Q: The target is a DUF4440 domain-containing protein from the Bacillus cereus group, with this sequence: MNQLYKSNNMQIILKIYDGLSSSNMNPLLKNLDDNIQWIETTGFPYGGNYNGIESVKLIFSRLESEWDNYKSTAQNYYETTDEQIIIVEGFYSGVYKKTKNPFQANFVHIWKFEDRKIIEFKQCVDSYLVRKVMNP

The starting minibinder is: SPEDLSPEERENREGMIKTMIKLVEKKGKNGSPEQKKKAKEALAELKEALKNLDTEAAFDTFKEFLAQ

The two are predicted to dock like this:
Amino acid sequence: MNQLYKSNNMQIILKIYDGLSSSNMNPLLKNLDDNIQWIETTGFPYGGNYNGIESVKLIFSRLESEWDNYKSTAQNYYETTDEQIIIVEGFYSGVYKKTKNPFQANFVHIWKFEDRKIIEFKQCVDSYLVRKVMNP
Amino acid sequence: SPEDLSPEERENREGMIKTMIKLVEKKGKNGSPEQKKKAKEALAELKEALKNLDTEAAFDTFKEFLAQ
Repeated sequence: MNQLYKSNNMQIILKIYDGLSSSNMNPLLKNLDDNIQWIETTGFPYGGNYNGIESVKLIFSRLESEWDNYKSTAQNYYETTDEQIIIVEGFYSGVYKKTKNPFQANFVHIWKFEDRKIIEFKQCVDSYLVRKVMNP
Repeated sequence: SPEDLSPEERENREGMIKTMIKLVEKKGKNGSPEQKKKAKEALAELKEALKNLDTEAAFDTFKEFLAQ
């Protein structure tokens, strides 16, 4: 009988999304490399390449201050053949406080690991959908 | 419509779909003959979505491919 075991990296990712769904960032923060490269997509209002854990905290602080009920809902998890990259497909949801407009947008998150620490995160989301909610 | 997109939004859509293409290629590379066939089918759809900057179609294709 084959038993399916989740890799250490996948177990970390599952705990991260579980934490994020309940407003708990601790699983994310404790698994980031000190020199994490956090890449927010081009055209996203928080777009850019952020280095270090403190920069990541600032991004999440901005989300909390500008959005109501901002959530990342994971739907599918995929680990690459080398197990160093984990891809999560899902969607964002929330309400932009300034306009009171609700939004929902598909995402792809790309997590890169080294020595069981996250060294890079890249987000894909359609920036047009975000702009439409923020500047109707 | 792609005509309503800013230059940054066009660049964003292009980059996202190209990223999905790379990920499908990576997943299909060492797959079974069936997985390689599924990857080729998904790639054809993603390349069409790229021509149209159609991220909704691209996400639908990518989601279906990963669910397999």

Where do they meet?

A: Binder helices 1 and 3 lie across target strands bearing Ile87, Val108, Ile110 and Cys124. Helix 1 also reaches the target's loops around Thr41, Thr80 and Asp126, and the helix beginning at Ser127. The structures are modelled, and each effect comes from a computed assessment of the interface rather than a measurement.

Q: Taking the best design so far as the template each time, what does F59W do? Binder Phe59, in helix 3, rests on target Asn106, Phe107 and Val108.

A: The mutant ranks lower. Tryptophan reaches the same residues, so contacts don't explain the drop; its larger ring may fit less comfortably.

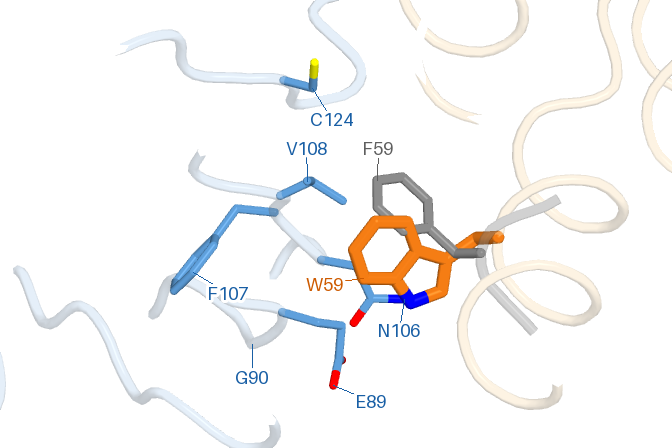
F59W near target Asn106, Phe107 and Val108, with the old side chain gray, the new one orange and target residues blue. These views use one predicted model apiece and draw its polar contacts as dashes; the text follows the consensus of the predictions, so the two can differ.

Q: What about E8S in helix 1, where Glu8 only grazes target Thr42 and Gly43?

A: Predicted affinity is about the same. Serine is equally peripheral, suggesting that the glutamate contributes little.

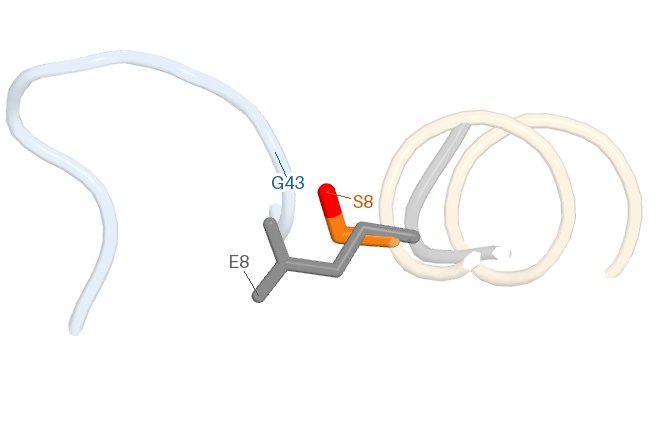
E8S beside target Gly43.

Q: Lys27, further along helix 1, leans on target Tyr78. How does K27Q fare?

A: It is a better predicted binder and becomes the template. Gln27 lies against target Thr80 and Thr81, hydrogen-bonding to Thr81, including its backbone. The neutral amide probably suits this polar loop because it both donates and accepts hydrogen bonds. Elsewhere, binder Glu11 and Leu66 gain contacts with target Thr42 and Ile87, while Glu9 loses its salt bridge to target Arg131.

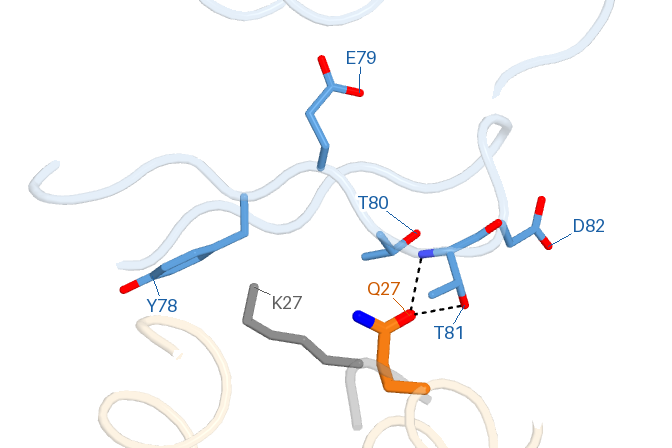
K27Q with target Tyr78, Thr80 and Thr81.

Q: In helix 3, Lys63 forms a salt bridge with target Glu89. What happens with K63L?

A: Computed binding holds about level, so Lys63 stays. Leucine still touches Glu89 but cannot pair with its charge, which suggests the bridge is dispensable.

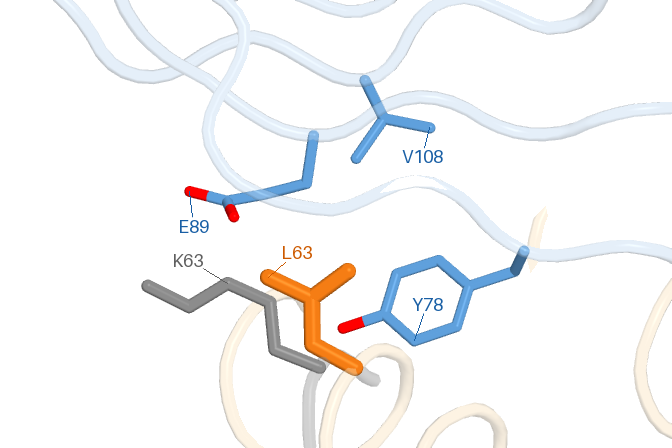
K63L near target Glu89.

Q: Asn12 in helix 1 hydrogen-bonds to target Thr41 and Ser127, and to the backbone of Thr42, Val125 and Ser127. And N12S?

A: The mutant is expected to be a much weaker binder. Serine bonds to target Asp126, Ser127 and Tyr128, but lets go of Thr41, Thr42 and Val125. It seems too short to span both loops as the amide does.

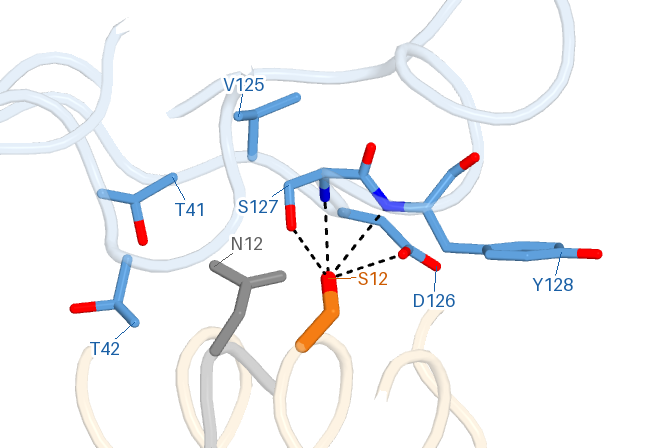
N12S among target Thr41, Thr42, Val125 and Ser127.

Q: One helical turn on, Met16 lies against target Cys124 and Val125. What does M16V give?

A: Predicted affinity is higher, and the replacement is carried forward. Valine retains only the Cys124 contact, so the contacts alone don't explain the gain. A compact, less flexible hydrophobic group may settle more easily here.

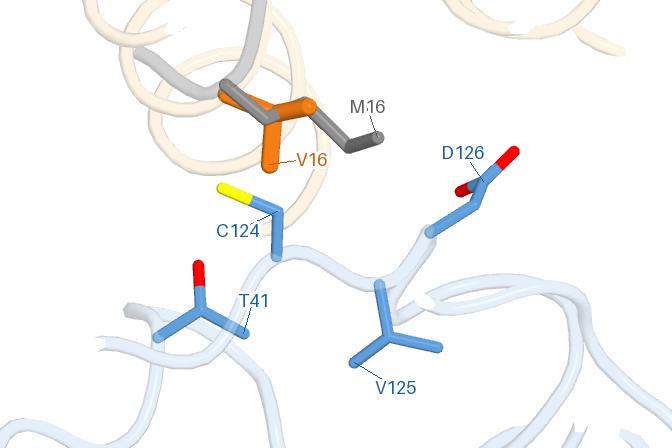
M16V beside target Cys124 and Val125.

Q: With Gln27 and Val16 in place, Phe59 still covers target Asn106, Phe107 and Val108. How does F59W do on this template?

A: It ranks far lower. Tryptophan again keeps those partners, so the cause is uncertain, though excess bulk would fit both results.

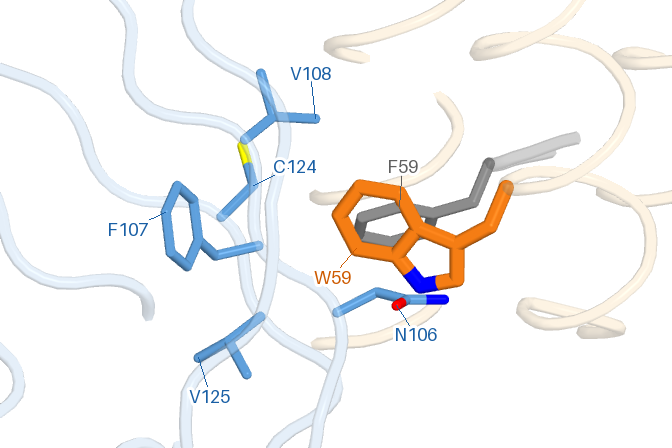
F59W against target Asn106, Phe107 and Val108.

Q: Leu23 in helix 1 touches target Ile110. What follows from L23R?

A: Computed binding goes down sharply. The complex cannot be modelled reliably, so arginine's contacts are unknown. Placing a charge against a hydrophobic patch is a plausible cause.

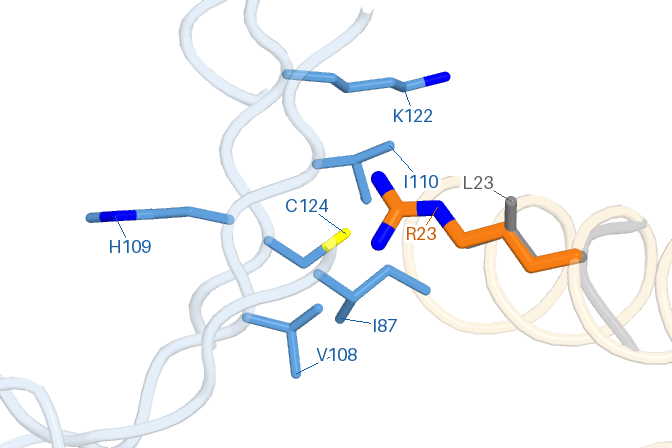
L23R overlaid on the template's pose, near target Ile87, Val108 and Ile110.

Q: And L23I, at that same contact with Ile110?

A: The ranking hardly moves, and leucine stays. Isoleucine touches target Ile87 as well as Ile110, apparently preserving the hydrophobic fit. Binder Lys26 meanwhile loses its salt bridge to target Asp82.

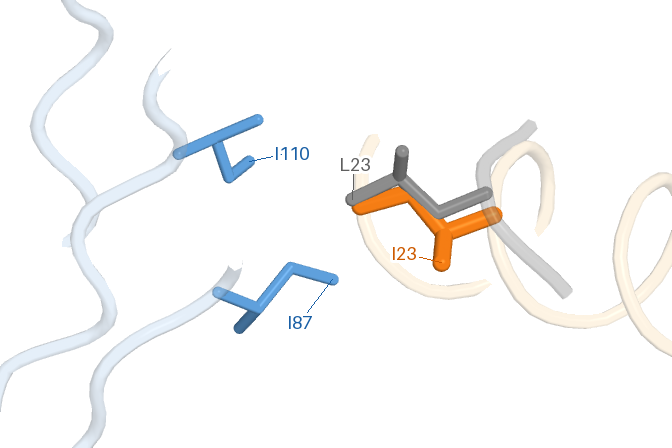
L23I with target Ile87 and Ile110.

Q: What if L23M puts methionine against Ile110 in place of leucine?

A: Predicted affinity is essentially unchanged, as is the template. Methionine extends over target Ile85, Ile87 and Ile110. The patch seems to accept various nonpolar shapes without rewarding extra reach.

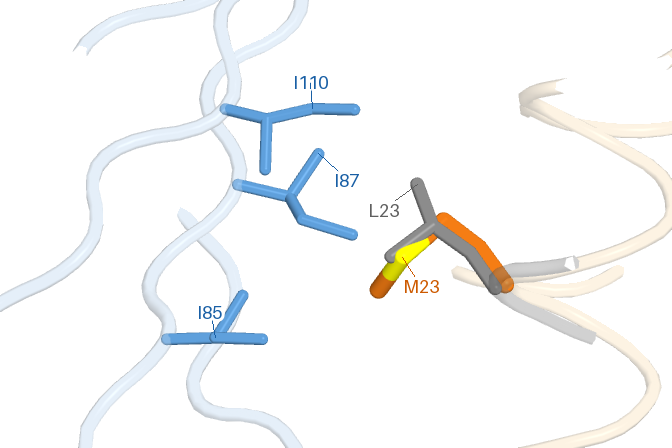
L23M with target Ile85, Ile87 and Ile110.

Q: Back at Asn12, which links the target's Thr41 loop to Val125 and Ser127, what does N12V do?

A: It makes a far poorer predicted binder. Valine still touches Thr42 and Ser127, but its side chain cannot hydrogen-bond. Filling the space is apparently not enough.

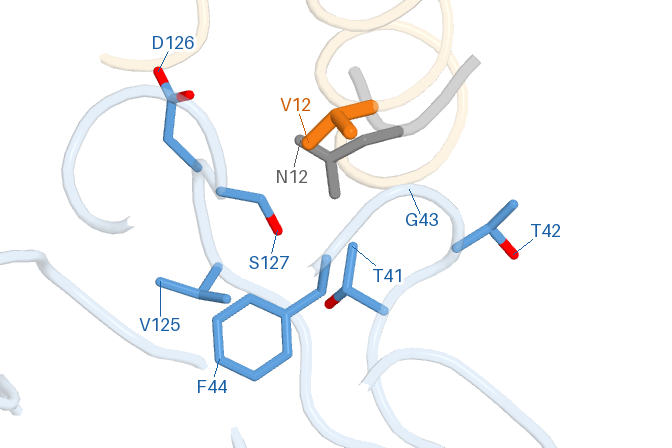
N12V among target Thr41, Thr42 and Ser127.

Q: Val16 sits against target Cys124. How about V16H?

A: The mutant ranks much lower. Histidine touches Cys124 and Val125 and hydrogen-bonds to target Thr41, but binder Thr19 loses contact with Cys124 and Thr55 loses its hydrogen bond to target Asp126. The rigid, polar ring may disturb the fit of its neighbors.

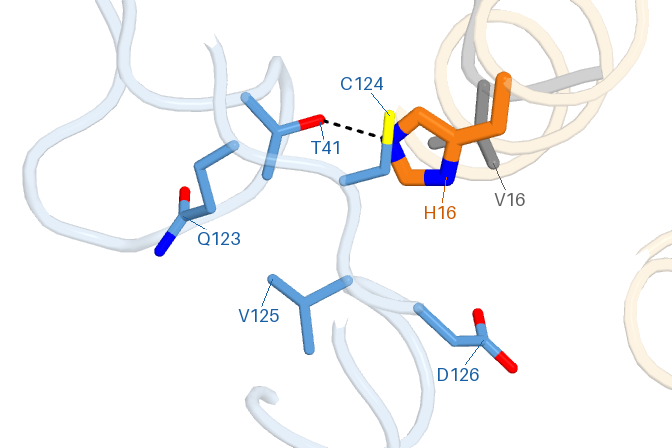
V16H near target Thr41, Cys124 and Val125.

Q: What does F59V do, given the phenyl ring's contacts with target Asn106, Phe107 and Val108?

A: Predicted affinity is far lower. Valine makes no consistent contact with the target, and binder Asn12 loses its bonds to the backbone of Thr42 and Ser127. With valine seemingly too small and tryptophan too large, phenylalanine looks well matched to the space.

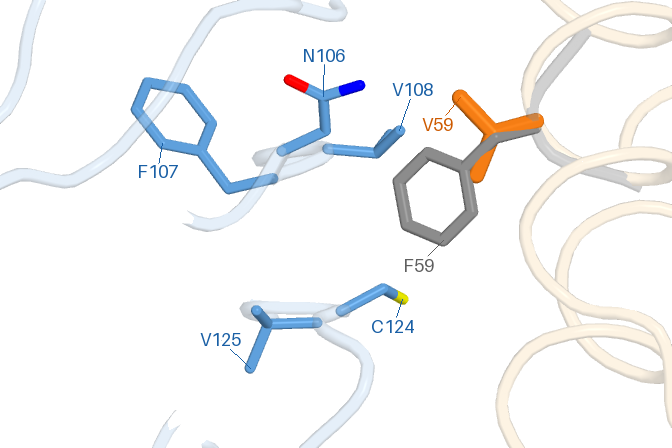
F59V with target Asn106, Phe107 and Val108.

Q: Arg13 in helix 1 lies against target Asp126 and forms a salt bridge with it. What about R13K?

A: It ranks about level, and arginine is retained. Lysine keeps the salt bridge, so either positive side chain seems adequate.

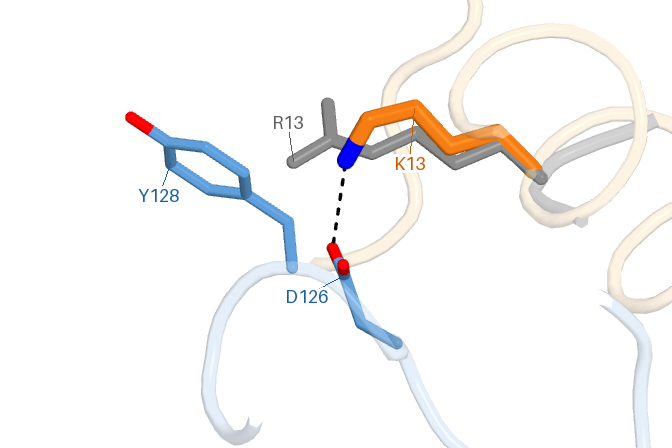
R13K near target Asp126 and Tyr128.

Q: In the current template, Glu8 touches target Gly43. What is the effect of E8L?

A: Computed binding goes up, making this the template. Leucine lies across both Thr42 and Gly43. It probably covers this loop with a nonpolar surface that neither charged glutamate nor small serine supplies.

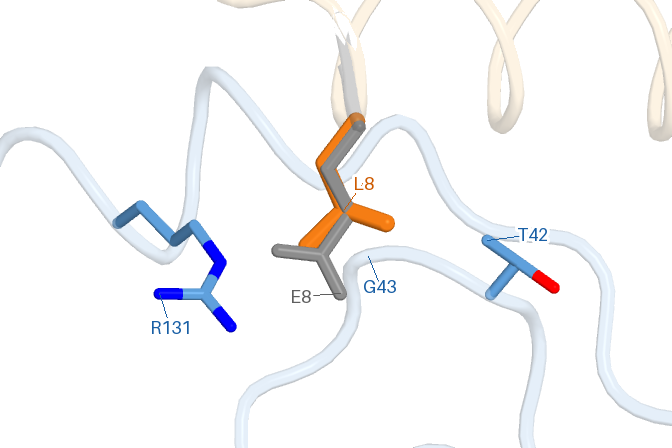
E8L with target Thr42, Gly43 and Arg131.

Q: Asn12 still bonds to target Thr41, Thr42, Val125 and Ser127. How does N12D fare?

A: The mutant is expected to be a far weaker binder. Aspartate still bonds to Thr41, Thr42 and Ser127 and adds Gly43, but loses the backbone bonds to Val125 and Ser127. Though similar in shape, it lacks the amide's hydrogen-bond donor and brings a negative charge near target Asp126; either could be costly.

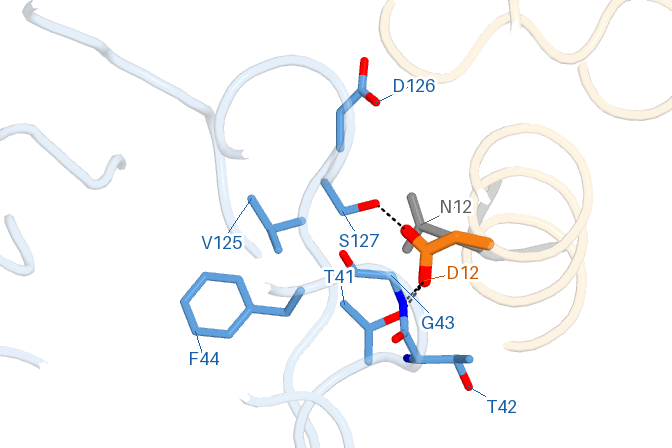
N12D among target Thr41, Gly43, Val125, Asp126 and Ser127.

Q: Which design comes out best overall?

A: The one carrying K27Q, M16V and E8L. It ranks far higher than the start, and its interface is predicted with confidence. Its sequence is: SPEDLSPLERENREGVIKTMIKLVEKQGKNGSPEQKKKAKEALAELKEALKNLDTEAAFDTFKEFLAQ

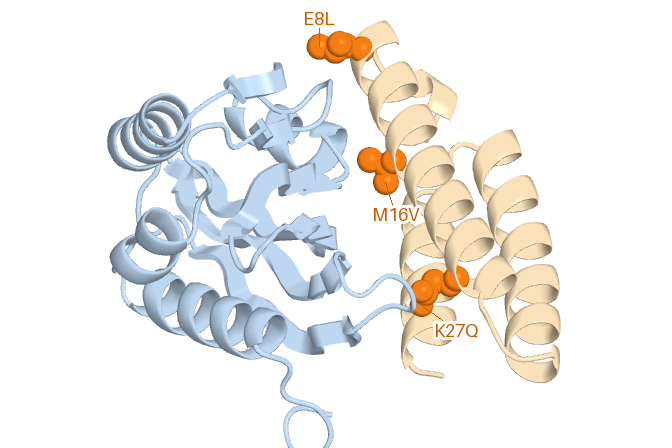
The final complex, with the target pale blue, the binder pale orange and side chains that differ from the start as orange spheres.

Q: What does this target want from a binder?

A: The predictions favor asparagine at binder position 12, bridging the target's Thr41 loop and the Val125–Ser127 stretch, and phenylalanine at 59, over target Asn106 to Val108. Around these anchors, they favor compact valine at 16 against Cys124, leucine at 8 over Thr42 and Gly43, and glutamine at 27 bonding to Thr81.

There is more latitude at 23, where leucine, isoleucine or methionine suits the target's Ile110 patch, and at 13, where arginine or lysine pairs with Asp126. The charge at 63 appears optional.

The predictions argue against serine, valine or aspartate at 12, tryptophan or valine at 59, histidine at 16 and arginine at 23. At the most sensitive positions, matching size and hydrogen-bonding pattern seems to matter more than simply touching the target.